Antibody variants against the Listeriaceae heme-degrading monooxygenase IsdG

An arginine on a loop of IsdG, a heme-degrading monooxygenase from Listeriaceae, was the most distinctive residue of this site. The starting antibody Fv surrounded it with acidic, aromatic and aliphatic light chain residues. All structures and effects here came from a structural model, so they are plausible predictions that remain untested.

Target sequence: MIIVTNTIRIEPGFGERVIAQFTDGNASKNIADVEGFLGFELWHNQSAEEYEEVVVTSRWESDEAQKNWVKSKQFKEAHGRTKDTRHQKEQREGIISSSIDRYNVVHEQLPL

Starting Fv: VH: QITLKESGPTLVKPTQTLTLTCTVSGFSVADSRIHWIRQPPGKALEWLGVIFVSGLKVYNAAFMSRLTITKDNSKNQVVLTMNNMDPVDTATYYCARGLLGPGDDTYWGQGTLVTVSS VL: DIQMTQSPSSLSASVGDRVTITCKASQDVIFFLAWYQQKPGKAPKLLIYDHELQATGVPDRFSGSGYGTDFTFTISSLQPEDIATYFCQQGISLPLTFGQGTKLEIK

Here is the predicted structure of the unmutated complex.
């Protein structure tokens, strides 16, 4: 199992707009049935004065499963890269930067 | 029709302050991010900075001590100010929109050559 | 900062040739990679955005591919009017950074 994080730095006041892009029904529909997808979470940090931060964490069965997702039509649709979804490109408003990190899950402790 | 146009002096002496104005048409600077970029003759493009819709400014660290970007929403203008000009700052200066996530909403001004020479 | 390393720095080819230019990012840029054409004395013209999407009005012979850190720009059949410098730009984070350019000449 791997975790992929996208740490997004956002102009103050735009955090909710960025979050809406991931919680919109289109994003949820496009990833829900993807092979090897295990779920995702959004983490929102507003403590800094100069920017907001959103971390998108996704969980995948394997590195291959995540790489197949980013090459897929479903991924392109979710990111406004098809004729039918092109209008969603404005969703980048307020984004200052993104940083991608990849982690192998080497241990997990669940509650009882 | 969306356009951006850079205006200001084409010759500046060393140590002087450069002031360039980006005048836009077909959209409002109140609703768009405006970037400044320069290109030394025969060299790569260098991003200088951006002013966000909110007025937040982000500068390239290499220039931030000399660089100020401001805007006037009523005039539909963005102003670049660069202090202490040097001959190495000779470049074509551009303003642009839509460079953070480029696409069909990406537009560049025609550019203005600024020469820094005695 | 994300560094963009472009290869080759210059290229000479014949009309009709397939031309390939590569761009490598020092960090993962996902698909936020653009390709520009620049002719002498002109502003950059966007050809490809989001690594593979053609800008409006761009001929089909121009294409892009890649993901993450390794990207390729292709001219499938070189035309005389394609003499220019080509460069990539990452659009994921500030400071925005550009490849150093590939100067394309016709033999």
């Amino acid at each position: 199992m791997i975790i992929v994080t996208n740490t997004i730095r956002i102009e103050p006041g735009f955090g909710e707009r960025v979050i809406a892009q991931f919680t919109d029904g289109n994003a949820s529909k496009n990833i829900a049935d993807v092979e090897g997808f295990l779920g995702f979470e959004l983490w929102h940090n507003q403590s800094a004065e100069e920017y907001e931060e959103v971390v998108v964490t996704s969980r995948w069965e394997s590195d291959e499963a995540q790489k197949n997702w980013v090459k897929s039509k479903q991924f392109k649709e979710a990111h406004g890269r098809t004729k039918d979804t092109r209008h969603q490109k404005e969703q980048r408003e307020g984004i200052i930067s993104s940083s991608i990190d990849r982690y192998n899950v080497v241990h997990e402790q669940l509650p009882l | 029709q969306i356009t951006l146009k850079e205006s200001g002096p084409t010759l500046v002496k060393p140590t002087q302050t450069l002031t360039l104005t980006c005048t836009v048409s077909g959209f409002s600077v109140a609703d768009s991010r405006i970037h400044w970029i320069r290109q030394p003759p025969g060299k790569a493009l260098e991003w200088l900075g951006v002013i966000f819709v909110s007025g937040l400014k982000v500068y390239n660290a290499a220039f931030m001590s000399r660089l100020t970007i401001t805007k006037d929403n009523s005039k539909n203008q963005v102003v670049l100010t660069m202090n202490n000009m040097d001959p190495v700052d000779t470049a074509t200066y551009y303003c642009a929109r839509g460079l953070l996530g480029p696409g069909d909403d990406t537009y560049w001004g025609q550019g203005t050559l600024v020469t820094v020479s005695s | 900062d994300i560094q963009m390393t472009q290869s080759p720095s210059s290229l000479s080819a014949s009309v009709g040739d397939r031309v390939t230019i590569t761009c490598k990012a020092s960090q993962d840029v996902i698909f936020f990679l653009a390709w520009y054409q620049q002719k002498p004395g002109k502003a950059p013209k966007l050809l490809i955005y989001d690594h593979e999407l053609q800008a409006t009005g761009v001929p089909d012979r121009f294409s892009g591919s890649g993901y993450g850190t390794d990207f390729t720009f292709t001219i499938s059949s070189l035309q005389p009017e394609d003499i220019a410098t080509y460069f990539c730009q990452q659009g994921i984070s500030l400071p925005l950074t550009f490849g150093q350019g590939t100067k394309l000449e016709i033999k």

Numbering is sequential along each chain. Antibody residues are labelled heavy or light, and all others belong to the target. Each mutant was made from, and compared with, the best design so far, called the reference.

The first mutant changed heavy proline 102 to tryptophan and light isoleucine 92 to tyrosine. The proline had grazed target Arg92, while the isoleucine lay against Ser98, their backbones hydrogen bonded. It came out far behind in the prediction. No reliable binding arrangement emerged, so crowding by the larger rings was only a guess.

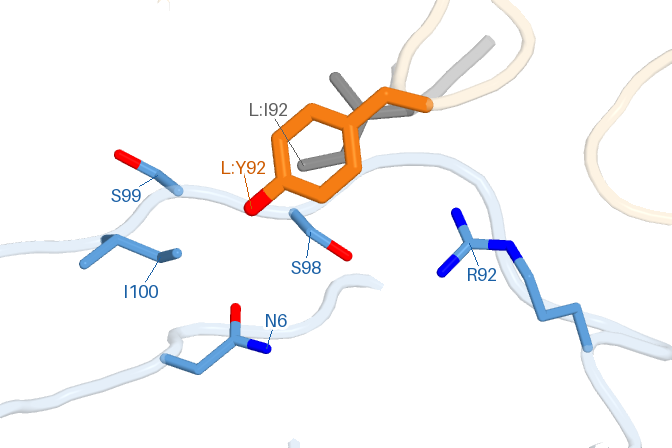
Light isoleucine 92 to tyrosine near target Arg92, Ser98 and Ile100, with the old side chain gray, the new one orange and target residues blue. Throughout, dashed lines are the polar contacts of just the one model drawn; the text follows the consensus of the predictions, so the two can differ.

Next came heavy phenylalanine 52 to tryptophan with light glutamate 52 to lysine. The phenylalanine had rested on Glu11 and Ile96, and the glutamate formed salt bridges with Lys76 and Arg81, the surrounded arginine. Predicted binding was far worse, and the model could not place the antibody with confidence. Reversing a charge beside those basic residues was a plausible cause, though the tryptophan may have contributed.

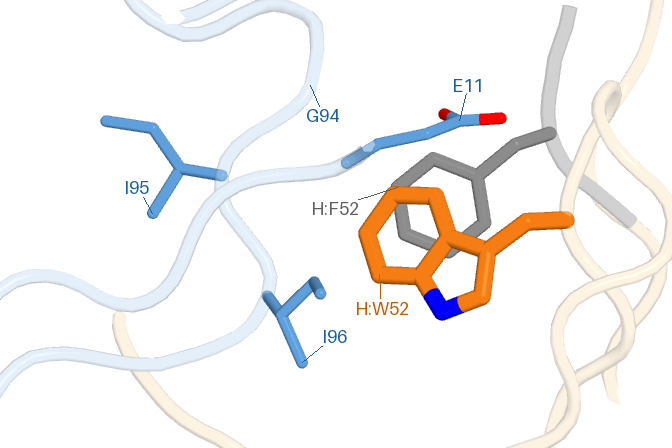
Heavy phenylalanine 52 to tryptophan, beside target Glu11, Ile95 and Ile96.

Heavy proline 102 to aspartate was paired with light leucine 94 to phenylalanine. Both old residues made only glancing contact, the proline with Arg92 and the leucine with Ile96 and Ser97. The pair was predicted to impair binding severely. There was no trustworthy complex to inspect, and the faint original contacts did not explain the loss.

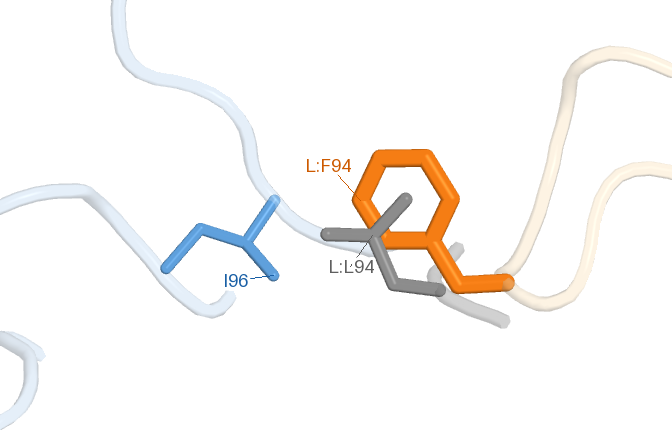
Light leucine 94 to phenylalanine, next to target Ile96.

Another mutant took heavy glycine 101 to tyrosine and light phenylalanine 31 to tyrosine. The glycine backbone had hydrogen bonded to Arg92, and the phenylalanine sat against Phe75, His79 and Arg81. Predicted binding was about the same, so the reference stayed. Heavy Tyr101 traded the old bond for one to Ser98 and leaned on Arg92 and Ile95, while light Tyr31 kept the same neighbors. Both rings apparently fitted without a net benefit.

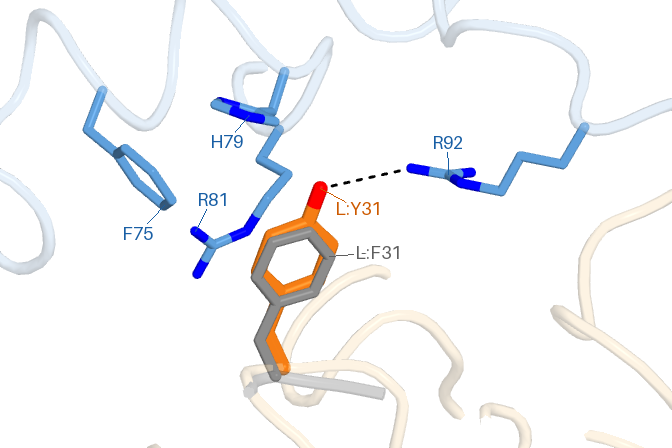
Light phenylalanine 31 to tyrosine, among target Phe75, His79 and Arg81.

Heavy leucine 100 to glutamine came with light leucine 94 to isoleucine. The heavy leucine had pressed on Ile96, and the light one only brushed Ile96 and Ser97. This mutant came out far ahead in the prediction and became the reference. Heavy Gln100 hydrogen bonded to the Ile96 backbone, while light Ile94 and heavy Leu56 settled against that residue, and light His51 lost its packing on Arg81. An amide can satisfy an exposed backbone group as leucine cannot, which may have complemented the closer packing, but neither mutation was tested alone.

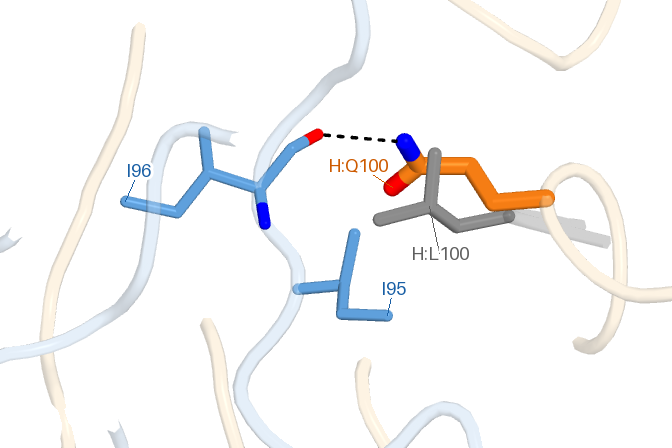
Heavy leucine 100 to glutamine, beside target Ile95 and Ile96.

The next mutations were light tyrosine 49 to lysine, light histidine 51 to aspartate and light serine 93 to threonine. In the new reference, the tyrosine skimmed Arg86, the histidine had no stable partner and the serine lightly touched Ser97 and Ser98. The mutant was predicted to bind worse. Neither new charge found a lasting partner, and the threonine remained marginal. Contacts appeared elsewhere, including a salt bridge from heavy Asp105 to Arg86, leaving the decline unexplained.

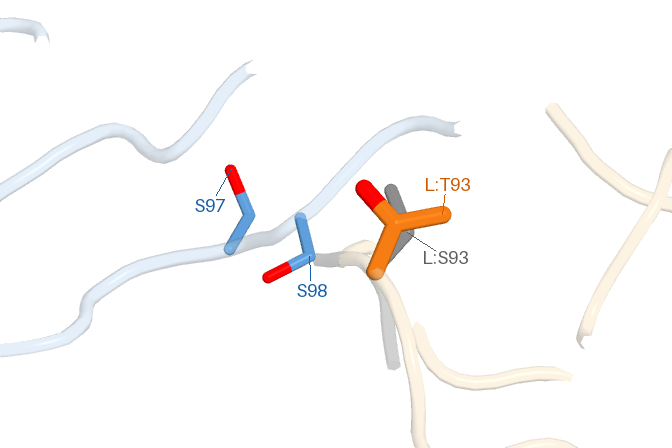
Light serine 93 to threonine, near target Ser97 and Ser98.

Light isoleucine 30 to phenylalanine and light serine 93 to leucine followed. The isoleucine had rested on Ile100, with the serine at the fringe of Ser97 and Ser98. The prediction put this mutant far behind, with no dependable placement on the target. Both side chains grew, so limited room along this target strand was one possible reason.

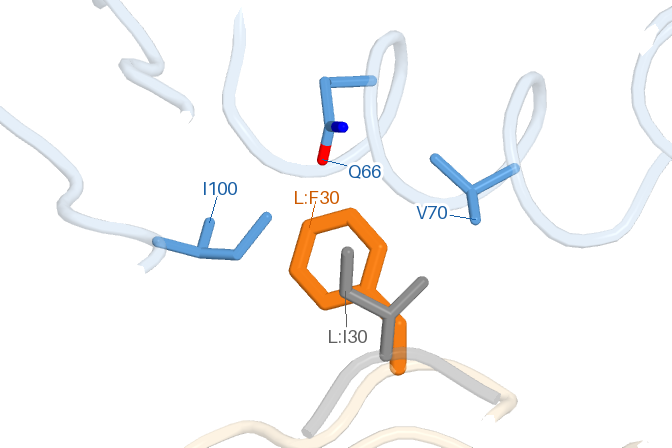
Light isoleucine 30 to phenylalanine, with target Gln66, Val70 and Ile100.

Light phenylalanine 32 to glutamate was combined with light isoleucine 92 to threonine. The ring had lain against Arg92, and the isoleucine held Ser98 through packing and a backbone hydrogen bond. The prediction was essentially level, and neither mutation was kept. Light Glu32 formed salt bridges with Arg81 and Arg92, and light Thr92 preserved the Ser98 contacts. The new ion pairs may only have repaid the cost of losing the ring and stripping water from the charges.

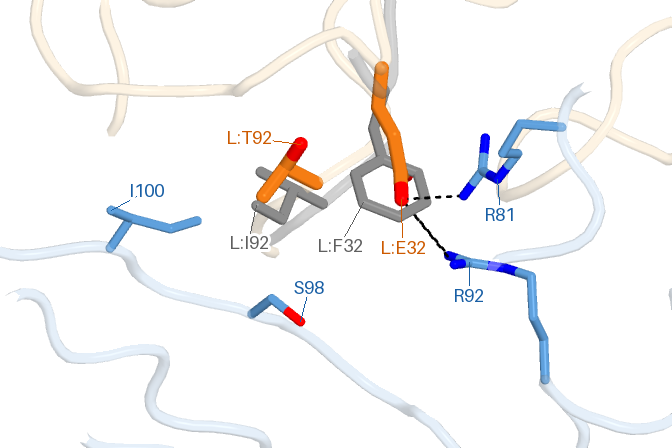
Light isoleucine 92 to threonine and light phenylalanine 32 to glutamate, with target Arg81, Arg92 and Ser98.

Heavy arginine 33 to glutamine accompanied heavy phenylalanine 52 to tyrosine. The arginine had hydrogen bonded to the backbone of Arg92 and Ile95, and the phenylalanine covered Glu11 and Ile96. Binding was predicted to be much worse. The antibody shifted, heavy Gln33 held nothing steadily and light Asp28 left Ile100. Since heavy Tyr52 kept the old ring's partners, the likelier cause was that glutamine could not reach the backbone carbonyls.

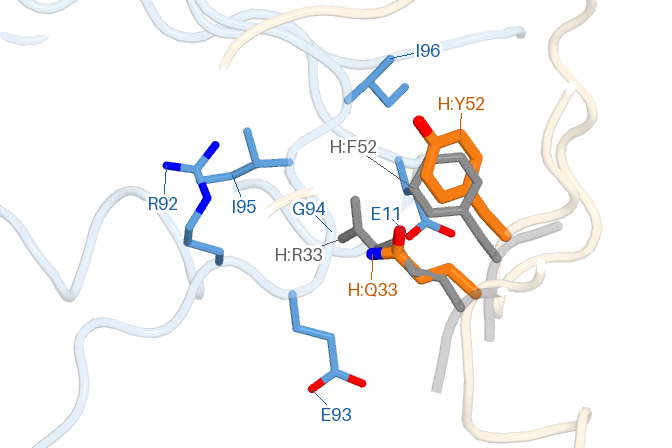
Heavy phenylalanine 52 to tyrosine and heavy arginine 33 to glutamine, with target Glu11, Arg92, Ile95 and Ile96.

In heavy CDR2, valine 53 to isoleucine was tried with leucine 56 to aspartate. The valine had no consistent contact, whereas the leucine lay on Glu11 and Ile96. This mutant fell behind in the prediction. Heavy Ile53 reached Glu93 and light CDR3 gained hydrogen bonds, but heavy Asp56 put a negative charge close to Glu11. Repulsion and lost hydrophobic contact probably outweighed the gains.

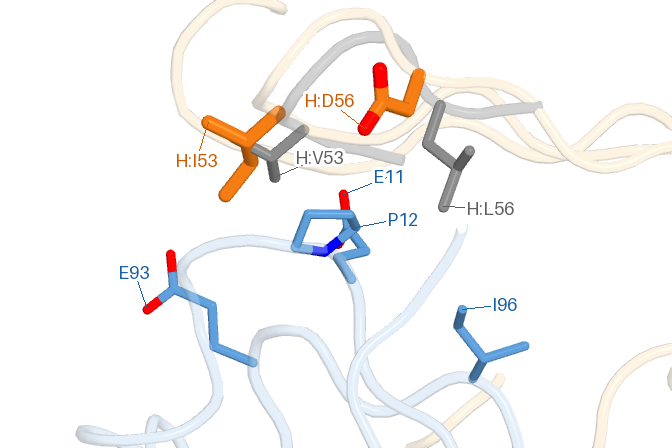
Heavy leucine 56 to aspartate and heavy valine 53 to isoleucine, near target Glu11, Glu93 and Ile96.

Another mutant combined heavy proline 102 to tyrosine, heavy glycine 103 to arginine and light histidine 51 to alanine. The proline had just grazed Lys89, and the others had no regular target contact. It was predicted to bind better, and all three mutations were carried forward. Heavy Tyr102 lay along Lys89 through Arg92, hydrogen bonding with Lys89 and the Glu90 backbone, while heavy Arg103 met Lys89 and Gln91. Light Ala51 stayed clear, and light Asp50 gained a salt bridge to Lys89. Broader coverage of this loop probably helped, though the credit could not be divided.

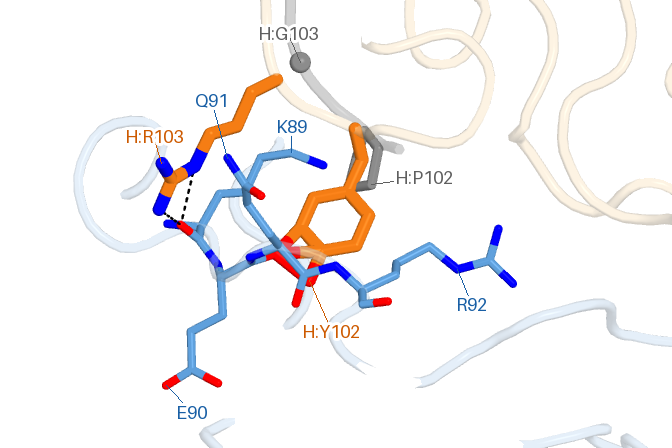
Heavy proline 102 to tyrosine and heavy glycine 103 to arginine, beside target Lys89, Glu90, Gln91 and Arg92.

Then came heavy valine 58 to tyrosine, heavy arginine 103 to proline and light phenylalanine 32 to leucine. The valine had brushed Ile96, the arginine leaned on Lys89 and Gln91, and the phenylalanine on Arg92. Predicted binding hardly moved, and the reference stood. Heavy Tyr58 packed against Ile96 as heavy Leu56 withdrew, heavy Pro103 lost touch with the target, and light Leu32 scarcely reached Arg92. Either gains and losses cancelled or the lost contacts mattered little.

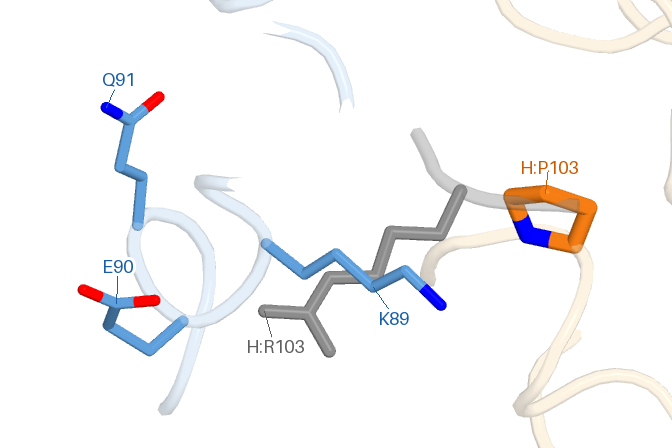
Heavy arginine 103 to proline, near target Lys89, Glu90 and Gln91.

Heavy phenylalanine 52 to histidine was paired with light phenylalanine 32 to lysine. The heavy ring had contacted Glu11 and Ile96, and the light ring Arg92. The pair was predicted to improve binding and gave the new reference. Heavy His52 retained the packing and added a hydrogen bond to Glu11, while light Lys32 formed a salt bridge with Glu90 despite the nearby positive Arg92. Heavy Val58 took over from light Ile94 against Ile96, and light Asp50 lost its bridge to Lys89. A compact polar ring plausibly suited the mixed acidic and greasy patch, although the lysine could equally have contributed.

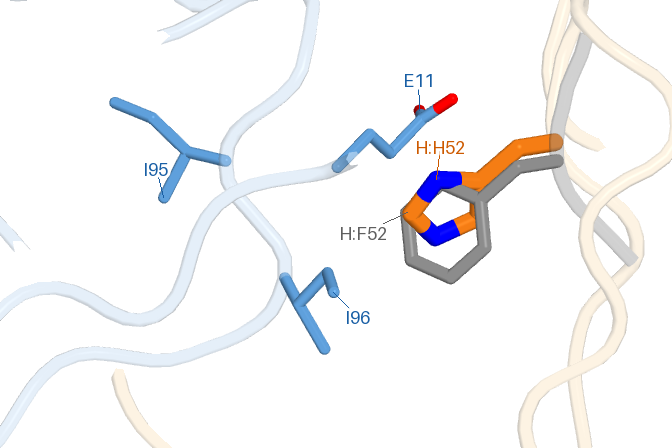
Heavy phenylalanine 52 to histidine, with target Glu11, Ile95 and Ile96.

The next mutant carried heavy valine 58 to phenylalanine, light alanine 51 to glutamate and light glutamate 52 to aspartate. The valine had sat on Ile96, the alanine skimmed Arg81, and the glutamate bridged Lys76 and Arg81. It came out far behind in the prediction. Heavy Phe58 still met Ile96, but neither new acid engaged the target steadily, and some light chain packing on Phe75 and His79 disappeared. Aspartate was probably too short to maintain the salt bridges, despite its matching charge.

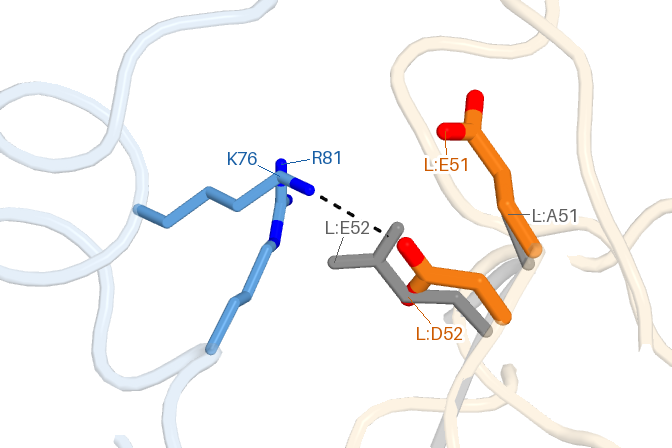
Light glutamate 52 to aspartate and light alanine 51 to glutamate, near target Lys76 and Arg81.

Light phenylalanine 31 to valine went with light aspartate 50 to glutamine. The ring had spanned Phe75, His79 and Arg81, and the aspartate lay against Arg81, hydrogen bonding through its own backbone. Predicted binding was much worse. The antibody moved, light Val31 retained only Arg81, and light Gln50 lacked the hydrogen bond. Losing aromatic cover of the target helix, negative charge beside the arginine, or both could account for this.

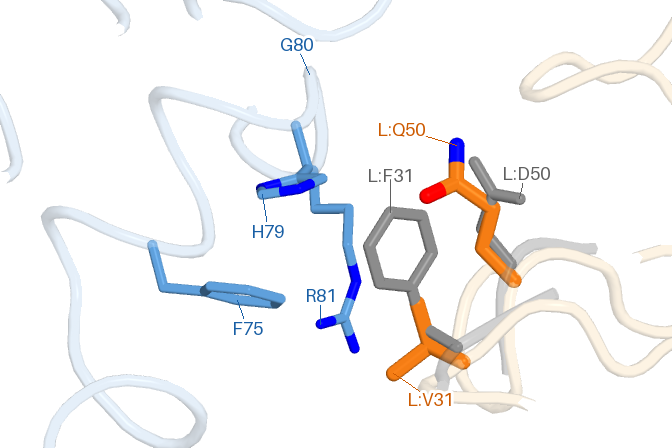
Light phenylalanine 31 to valine and light aspartate 50 to glutamine, with target Phe75, His79 and Arg81.

Light leucine 53 to valine was tested with light isoleucine 94 to methionine. The leucine had flanked Arg81, and the isoleucine now touched Ser97 and made a backbone hydrogen bond to it. Together they were predicted to impair binding greatly. Light Val53 still met Arg81 and added Arg86, while light Met94 moved to Ile96. Light residues 93 and 94 both lost their hydrogen bonds to Ser97, a possible but incomplete explanation for so large a drop.

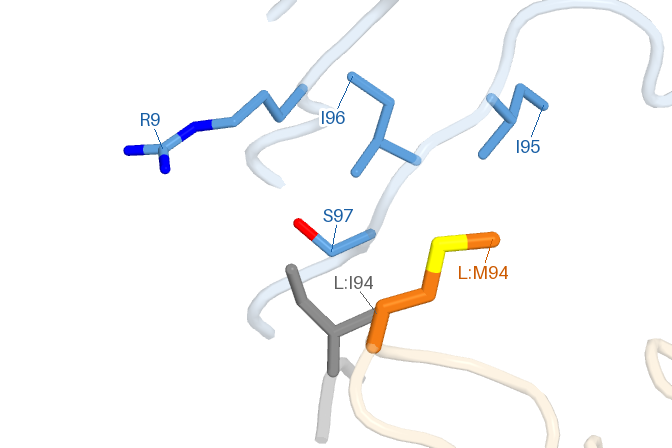
Light isoleucine 94 to methionine, among target Arg9, Ile96 and Ser97.

Heavy glutamine 100 to valine was combined with light glutamate 52 to glutamine. The old glutamine had bonded to the Ile96 backbone, and the glutamate paired with Lys76 and Arg81. The mutant was predicted to bind far worse and gave no credible complex. A valine side chain cannot hydrogen bond and glutamine carries no charge, so polar anchors on both chains were probably lost together.

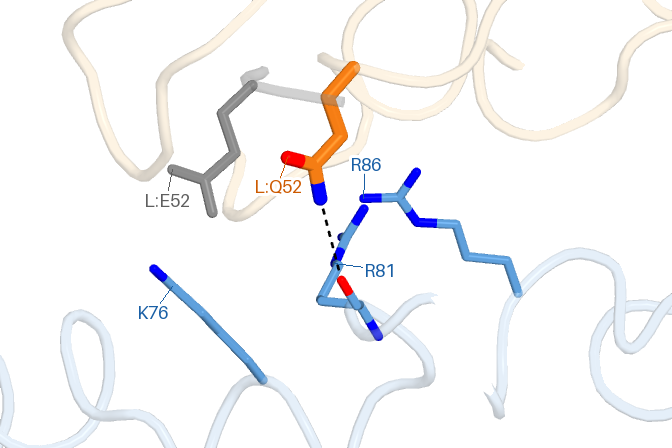
Light glutamate 52 to glutamine, near target Lys76, Arg81 and Arg86.

The best design overall was the reference carrying heavy His52, Gln100, Tyr102 and Arg103 with light Lys32, Ala51 and Ile94. It was predicted to bind far better than the start, with a confidently modelled interface.

Final Fv: VH: QITLKESGPTLVKPTQTLTLTCTVSGFSVADSRIHWIRQPPGKALEWLGVIHVSGLKVYNAAFMSRLTITKDNSKNQVVLTMNNMDPVDTATYYCARGLQGYRDDTYWGQGTLVTVSS VL: DIQMTQSPSSLSASVGDRVTITCKASQDVIFKLAWYQQKPGKAPKLLIYDAELQATGVPDRFSGSGYGTDFTFTISSLQPEDIATYFCQQGISIPLTFGQGTKLEIK

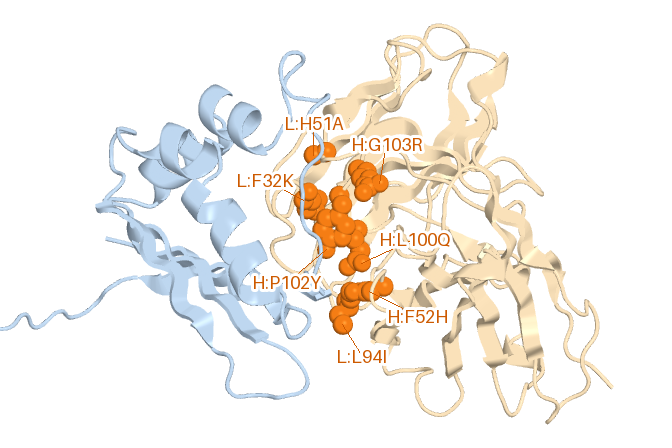
The whole final complex, with the target pale blue, the antibody pale orange and side chains that differ from the start as orange spheres.

Around target Arg81 and the adjoining helix, the predictions favored an aromatic ring at light 31, aspartate at light 50, leucine at light 53 and a glutamate at light 52 long enough to bridge Lys76 and Arg81. Along the target backbone from Arg92 to Ile96, they favored long hydrogen bonding side chains, namely heavy Arg33 and Gln100, with heavy Tyr102 against Arg92. The Glu11 and Ile96 patch was best served by histidine at heavy 52 and hydrophobic residues at heavy 56 and 58. Light 92 to 94 held Ser97 and Ser98 with modest side chains and backbone bonds, while light 32 tolerated varied chemistry.

Because mutations always came in groups, these preferences remained inferences. With that caution, the predictions argued against shortening, neutralizing or reversing light Glu52, removing the backbone-binding side chains, placing an acid beside Glu11, or crowding the Ser97 to Ile100 strand with large rings.